# Antibody substitutions against a Paenibacillaceae spore coat protein

The target is a spore coat protein from Paenibacillaceae: MDNRYGAHETCDLHEITAFKALCLTKSKTMQALVEDPELKALLQTDIEQSTRQLKELDSLLANSVH

The starting antibody Fv, numbered sequentially along each chain: VH: QVQLVQSGAEVKKPGASVKVSCKAFGYTSDNALTHWVRQAPGQGLEWVGWIYLGRGITNYAQKFQGRVTMTRDTSISTAYMELSRLRSDDTAVYYCARWDLSSEYDEIWGQGTMVTVSS VL: DIQMTQSPSSVSASVGDRVTIACRASESILGVLNWYQQRPGKAPQLLIYAASILESGVPSRFSGSGSGTDFTLTINSLQPEDFATYYCQQILDLPYTFGGGTKLEIK

Predicted structure:
């Protein structure tokens, strides 16, 4: 999607990105602390999805107007 | 309101070990990481490792693997870092920093402990 | 290991100036970046986490921005108490590496 976003939408995207970055940090930390293989696998899935979402958000911000 | 108070300065000879303590005052939770970071004189910050206070799980930077041991005693709200086989390039201020995993993001630092390694 | 590179290594500026400090990661860190202030003789203090969120009690003249590999710390209207060294740190992947620091001197 090659849409450009205005300044208001750009500010909202930065806030969402920061929140997801914090959540990703906590998930990766929790995965290091968990021994249960099933729970580790669930955390790994969450980490992969969050990583993909953050990469998509970075791309949207790169296409936006400040 | 949480404060971290570290043990006093130490002077050691090469080959010795040093154990630095980091005591928390105020209400704290065992669902927290204590990070250890060092700073050689005139240099930048270097991450050493962390210990999860709840279960004592540790992670060390590869550079310190085999020489560093991090422990804790939750009954007195204290984390420890022990560094063995000291070399002169281990001379640094050693800081502890605490991140409570139950909160948004609140990182509190101790005042630092100077460790001097000289022959 | 993810390497963090800061520039400039030092900067001299006057009270009231706008100062910008850069931090670059060797690979994408997805915005998982902290900024610290260290005043002479003191422990570092967290200013900003998640690249852009100000820690409680940090003045609004501080701001952080950036994404991917390139991040900036901006100080608007520099004050005398801002004389310090500033460090970035990534906390995405272990080991949690710091940048080399930027020393800010007030003219």
């Amino acid at each position: 999607m090659d849409n450009r976003y205005g300044a208001h939408e750009t500010c909202d995207l930065h806030e969402i990105t920061a929140f997801k970055a914090l959540c990703l940090t906590k998930s990766k930390t929790m995965q290091a602390l968990v021994e249960d293989p099933e729970l580790k696998a669930l955390l790994q899935t969450d980490i992969e999805q969050s990583t993909r979402q953050l990469k998509e958000l970075d791309s949207l911000l790169a296409n936006s107007v400040h | 309101q949480v404060q971290l108070v570290q043990s006093g300065a130490e002077v050691k000879k090469p080959g010795a070990s040093v154990k630095v303590s980091c005591k928390a005052f105020g209400y704290t939770s065992d669902n927290a990481l204590t990070h250890w970071v060092r700073q050689a004189p005139g240099q930048g910050l270097e991450w050493v490792g962390w210990i999860y206070l709840g279960r004592g799980i540790t992670n060390y930077a590869q550079k310190f693997q085999g020489r560093v041991t991090m422990t804790r005693d939750t009954s007195i709200s204290t984390a420890y870092m022990e560094l063995s086989r000291l070399r002169s390039d281990d001379t640094a201020v050693y800081y502890c920093a605490r991140w409570d995993l139950s909160s948004e993001y609140d990182e509190i630092w101790g005042q630092g402990t100077m460790v001097t390694v000289s022959s | 290991d993810i390497q963090m590179t800061q520039s400039p290594s030092s900067v001299s500026a006057s009270v009231g100036d706008r100062v910008t400090i850069a931090c670059r990661a060797s690979e994408s860190i997805l915005g998982v970046l902290n900024w610290y202030q260290q005043r002479p003789g003191k422990a570092p203090q967290l200013l900003i986490y998640a690249a852009s969120i100000l820690e409680s009690g940090v003045p609004s003249r501080f701001s952080g921005s950036g994404s991917g590999t390139d991040f900036t710390l901006t100080i608007n209207s520099l004050q005398p108490e801002d004389f310090a060294t500033y460090y970035c740190q990534q906390i995405l992947d272990l080991p949690y590496t710091f940048g080399g620091g930027t020393k800010l001197e007030i003219k």

Every structure and change in binding described here is a computational prediction, and none has been measured.

## CDR-H2 and CDR-L1

Q: The starting design is the first baseline. What does heavy-chain Y52T, in CDR-H2, do to it?

A: The variant ranks far lower and is dropped. Heavy-chain Y52 rests against target L33, whereas with threonine the complex cannot be placed reliably. A short, polar side chain probably cannot cover the leucine as an aromatic ring does.

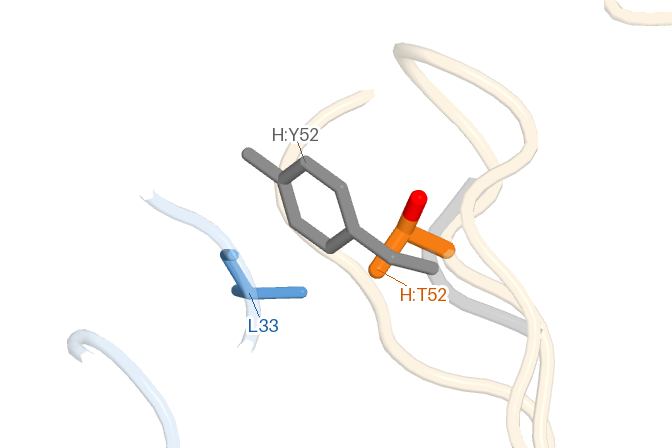
Heavy-chain Y52T laid onto the baseline pose, with the old side chain gray, the new one orange and target L33 blue. Dashes in these pictures mark polar contacts in a single prediction; the discussion ignores those that don't recur across predictions.

Q: How does heavy-chain Y52W fare together with light-chain V32W, in CDR-L1?

A: The pair is predicted to be severely damaging. In the baseline, the tyrosine meets target L33 and the valine fits against target A21 and T25. The variant has no dependable structure. A tryptophan may crowd the target helix, but this step alone cannot say which substitution is responsible.

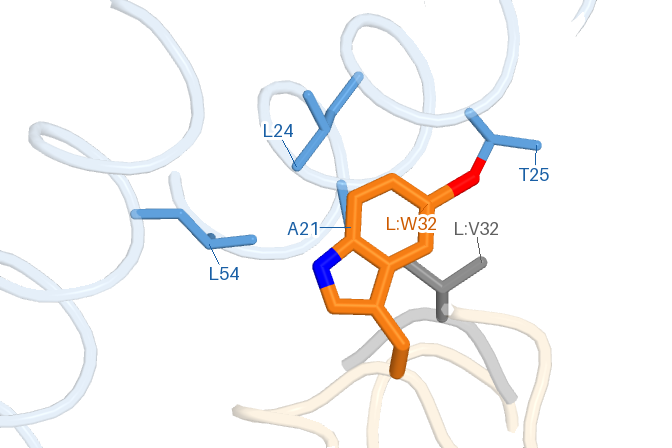
Light-chain V32W with target A21, L24, T25 and L54.

Q: What follows from light-chain S28F/V32Y, both in CDR-L1?

A: Binding is predicted to be much weaker. The original serine only grazes target D58, the valine lies against target A21 and T25, and neither replacement can be located with confidence. Both variants with a ring at light-chain position 32 fare badly, which suggests limited room there, although neither tests it alone.

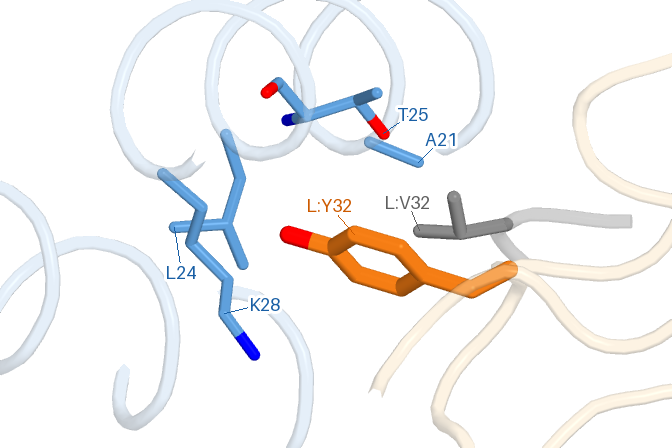
Light-chain V32Y with target A21, L24, T25 and K28.

## The heavy-chain loops

Q: In CDR-H3, what is the effect of heavy-chain L101F/Y105L?

A: It ranks worse than the baseline. The original leucine contacts target T29 and the tyrosine contacts target L22. One side chain grows while the other loses its ring, so either could spoil the fit, and no trustworthy pose emerges to distinguish them.

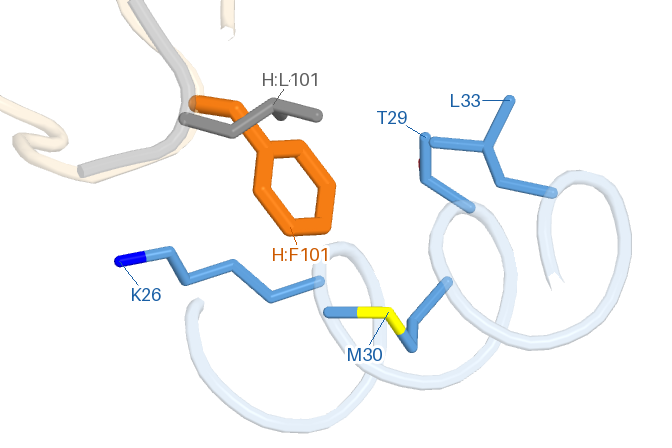
Heavy-chain L101F, from the paired substitution, with target K26, T29, M30 and L33.

Q: And heavy-chain L101F by itself?

A: This also ranks worse, so the phenylalanine is enough to cause a loss. The placement is again uncertain, but a broad, rigid ring may not fit where leucine meets target T29. The effect of heavy-chain Y105L alone remains unknown.

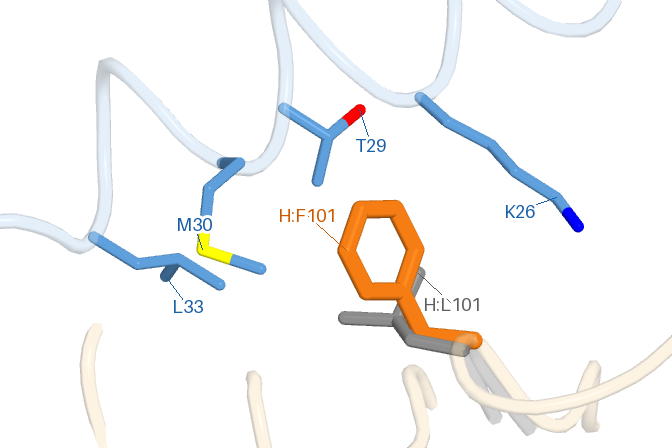
Heavy-chain L101F alone, with target K26, T29, M30 and L33.

Q: Back in CDR-H2, how does heavy-chain Y52W do on its own?

A: It is predicted to be tolerated, with no clear gain, so tyrosine stays. Tryptophan keeps the contact with target L33. Elsewhere, heavy-chain R55 gains packing against target E35, and light-chain I91 trades packing on target T25 for a backbone hydrogen bond. Either ring seems able to cover the leucine, which points to light-chain V32W as the likely problem in the earlier double substitution.

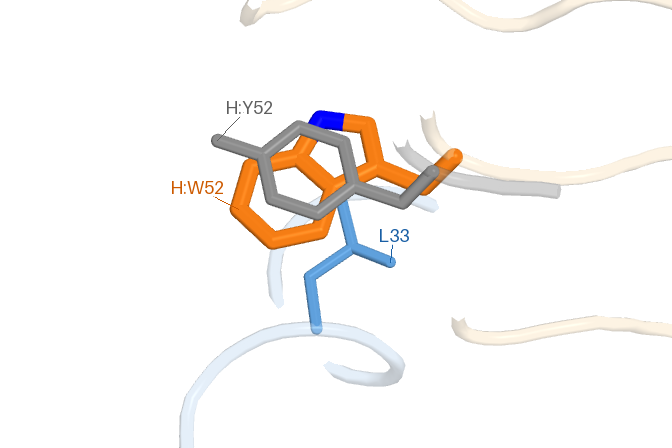
Heavy-chain Y52W with target L33.

Q: What happens with heavy-chain E104D, in CDR-H3?

A: The ranking is about the same, and glutamate is retained. Its backbone forms a hydrogen bond to target K26, while aspartate only brushes target L22 and K26. The conserved negative charge may help, but the contacts do not explain why losing the bond costs so little.

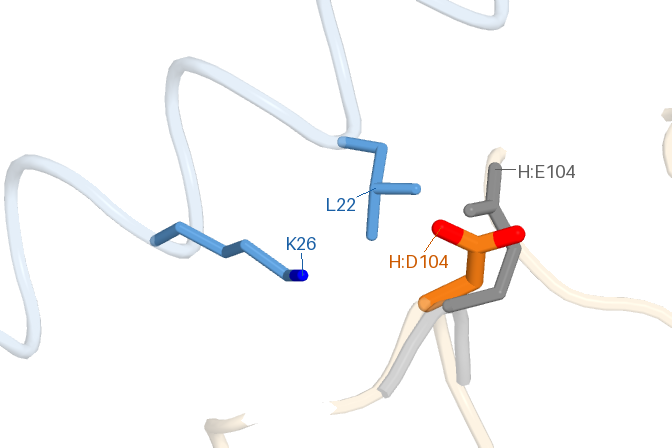
Heavy-chain E104D with target L22 and K26.

Q: How does the same loop respond to heavy-chain L101Q?

A: The substitution is predicted to destabilize the complex greatly. Leucine's contact with target T29 gives way to an unresolved binding arrangement. Glutamine is similar in size but polar, and burying an amide without hydrogen-bond partners is costly. Together with the phenylalanine result, this suggests a need for both hydrophobicity and a leucine-like shape.

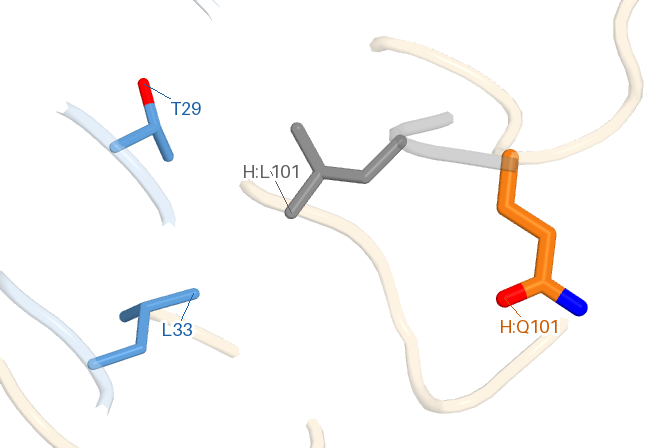
Heavy-chain L101Q laid onto the baseline pose, with target T29 and L33.

## CDR-L2, CDR-H2 and CDR-L1

Q: What does light-chain I53R do in CDR-L2?

A: It ranks higher and becomes the baseline. Isoleucine contacts target A18, and arginine keeps that contact while extending to target F19. Its longer side chain probably covers more of the helix, and its positive charge may suit the nearby target E15.

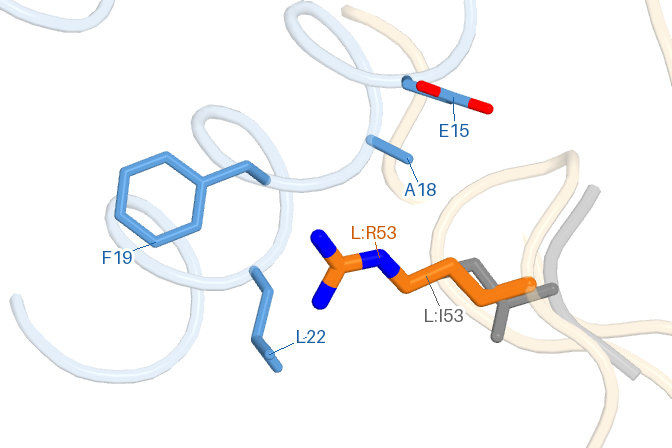
Light-chain I53R with target E15, A18, F19 and L22.

Q: On this baseline, what comes of heavy-chain I57K, in CDR-H2?

A: Predicted binding is essentially unchanged, and the substitution is not adopted at this step. Isoleucine touches target L33, while lysine spans target A32 and L33. Heavy-chain E104 also picks up a backbone hydrogen bond to target K26 relative to this baseline. Added contacts do not necessarily improve a design.

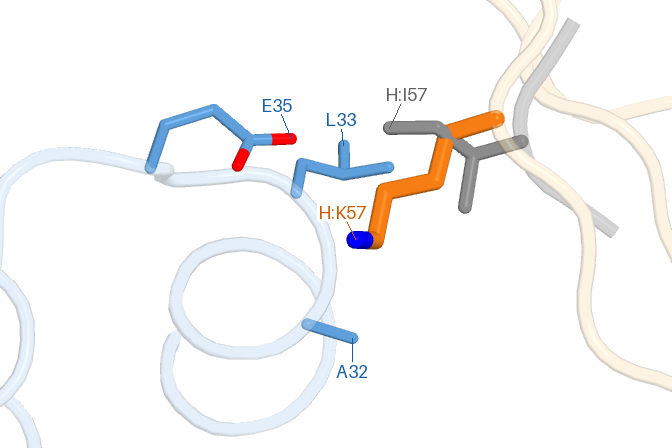
Heavy-chain I57K with target A32, L33 and E35.

Q: How does light-chain L30N, in CDR-L1, compare?

A: It is predicted to bind more weakly, so leucine stays. Leucine lies across target T51, L54 and K55. Asparagine keeps target L54 and meets target L24, but loses the other two. The smaller, polar amide is probably a poorer match for the nonpolar parts of this helical surface.

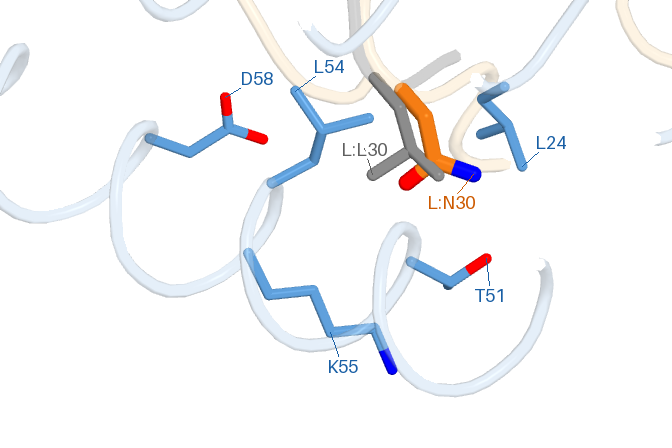
Light-chain L30N with target L24, T51, L54, K55 and D58.

Q: What if heavy-chain I57K is combined with light-chain A50M, in CDR-L2?

A: The pair is predicted to stabilize the complex, and both enter the baseline. Alanine reaches only target A18, whereas methionine runs along target A18, A21, L22 and T25. Lysine again spans target A32 and L33, while heavy-chain R55 loses its salt bridge to target E35. Because the lysine alone makes little difference, methionine probably supplies the gain, its flexible, nonpolar side chain filling space along the helix.

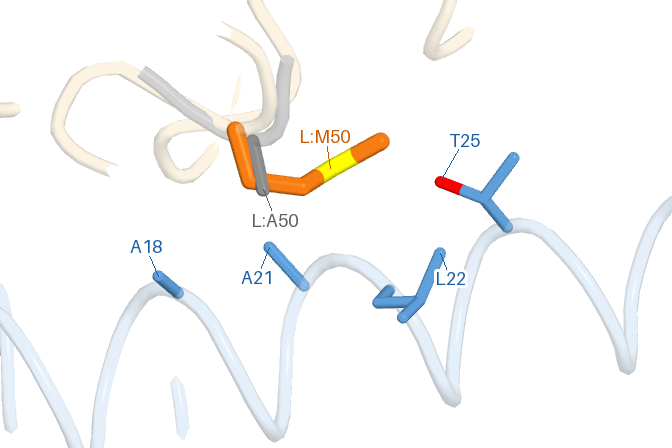
Light-chain A50M with target A18, A21, L22 and T25.

Q: Also in CDR-L2, what is the result of light-chain S52D?

A: It ranks lower and is set aside. Serine skims target H14 and A18, and aspartate forms a hydrogen bond to that histidine. Light-chain V32, I91 and L92 also gain contacts around target L24 and T25. However, heavy-chain W99 and light-chain M50 lose their packing against target T25, as does heavy-chain E104 against target L22. The new bond may not repay this rearrangement.

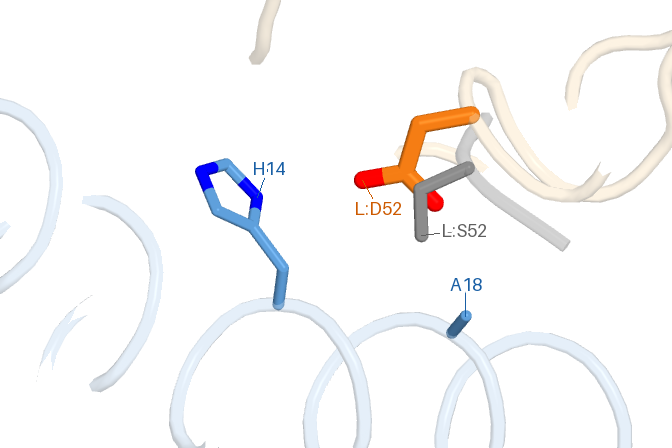
Light-chain S52D with target H14 and A18.

## Both chains along the target helix

Q: How does heavy-chain W99E, in CDR-H3, fare alongside light-chain S52T?

A: The combination is predicted to be advantageous, and both are carried forward. Tryptophan lies against target T25 and K26, but glutamate has no persistent target contact. Threonine, like serine, only skims target H14 and A18. Heavy-chain L33 loses contact with target T29, heavy-chain L101 loses a backbone hydrogen bond to target K26, and light-chain S67 leaves target D58.

These contacts do not explain the improvement. A negative charge near target K26 might help, but neither substitution is tested separately.

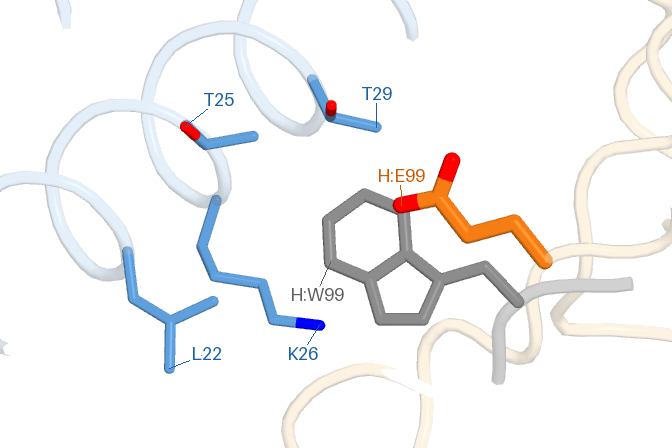
Heavy-chain W99E with target L22, T25, K26 and T29.

Q: What does heavy-chain W50V/K57W do in CDR-H2?

A: It ranks worse, leaving the baseline unchanged. Both original residues contact target A32 and L33. Valine scarcely reaches target L33, while the new tryptophan meets target M30, L33 and V34. Heavy-chain Y52 shifts from target L33 to M30, and heavy-chain R55 loses its hydrogen bond to the target L33 backbone. Heavy-chain L33 replaces heavy-chain L101 against target T29. Moving the large ring appears to disturb the surrounding cluster, though either substitution could be the cause.

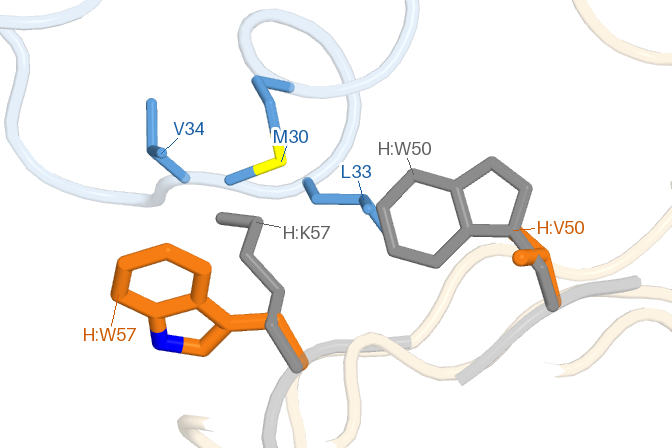
Heavy-chain W50V/K57W with target M30, L33 and V34, the old binder laid onto the new pose.

Q: What about heavy-chain W50L with light-chain V32I?

A: This variant is predicted to bind far more weakly and is discarded. Leucine keeps tryptophan's contact with target L33 but loses target A32. Isoleucine adds target L24 and T25 to valine's contact with target A21. Heavy-chain Y52 and R55 again let go of target L33, and heavy-chain L101 leaves target T29, although heavy-chain K57 gains a salt bridge to target E35. The repeated pattern suggests that heavy-chain W50 helps position its neighbours.

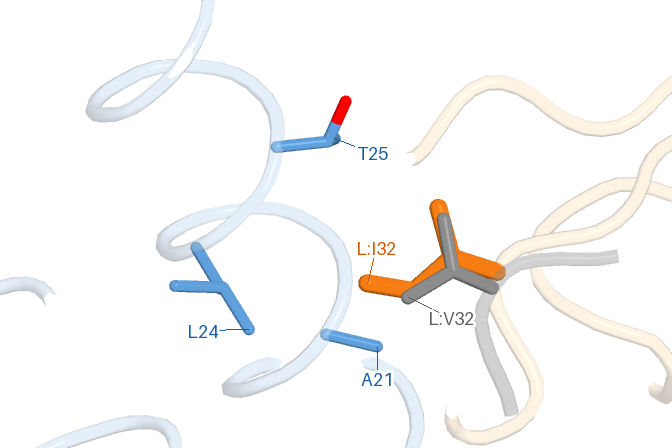
Light-chain V32I, from the pairing with heavy-chain W50L, with target A21, L24 and T25.

Q: How does light-chain V32I/D93E, in CDR-L1 and CDR-L3, compare?

A: It ranks about level with the baseline, which stays. Isoleucine keeps target A21 and adds target L24, while glutamate loses aspartate's salt bridge to target K28 and finds no lasting partner. The effects could be small or could cancel. Isoleucine's acceptance here makes heavy-chain W50L the likelier source of the previous loss.

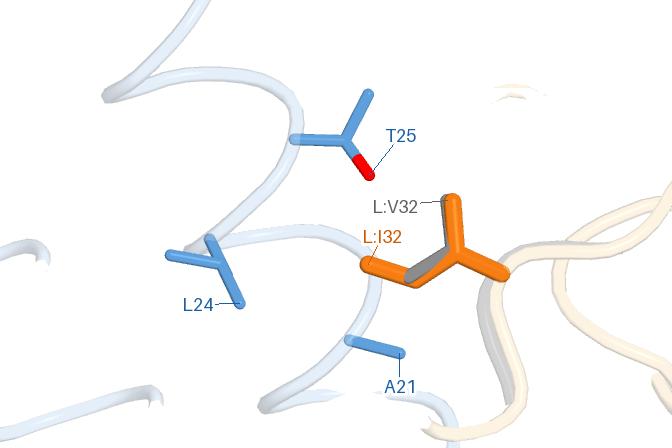
Light-chain V32I, from light-chain V32I/D93E, with target A21, L24 and T25.

## The whole interface

The best design carries heavy-chain I57K/W99E and light-chain A50M/S52T/I53R. It ranks far higher than the start, and its interface is predicted with moderate confidence.

Its sequence: VH: QVQLVQSGAEVKKPGASVKVSCKAFGYTSDNALTHWVRQAPGQGLEWVGWIYLGRGKTNYAQKFQGRVTMTRDTSISTAYMELSRLRSDDTAVYYCAREDLSSEYDEIWGQGTMVTVSS VL: DIQMTQSPSSVSASVGDRVTIACRASESILGVLNWYQQRPGKAPQLLIYMATRLESGVPSRFSGSGSGTDFTLTINSLQPEDFATYYCQQILDLPYTFGGGTKLEIK

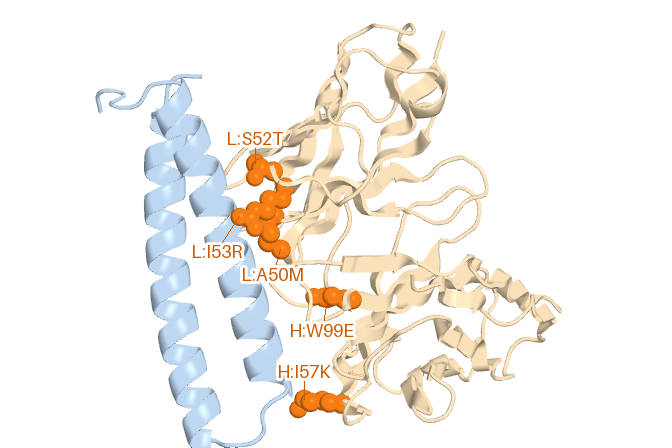
The final complex, with the target pale blue, the binder pale orange and side chains that differ from the start as orange spheres.

The predictions favor long, flexible CDR-L2 side chains along the helix from target E15 to T25. Light-chain M50 supplies nonpolar packing, while light-chain R53 covers target A18 and F19 and, in the final model, forms a salt bridge with target E15.

Around target A32 and L33, they favor heavy-chain W50 and an aromatic ring at heavy-chain position 52, with heavy-chain R55 bonding to the target backbone. Heavy-chain position 57 accepts isoleucine or lysine. Leucine is preferred at heavy-chain position 101, against target T29, and at light-chain position 30, against target T51, L54 and K55. The best design also holds target K26 through the CDR-H3 backbone and target K28 through light-chain D93. Heavy-chain E99 and light-chain T52 are supported only as a pair.

The predictions argue against polar replacements for those two leucines, phenylalanine at heavy-chain position 101, threonine at heavy-chain position 52 and aspartate at light-chain position 52. Less directly, from paired substitutions, they favor keeping the large ring at heavy-chain position 50 and a compact aliphatic side chain at light-chain position 32.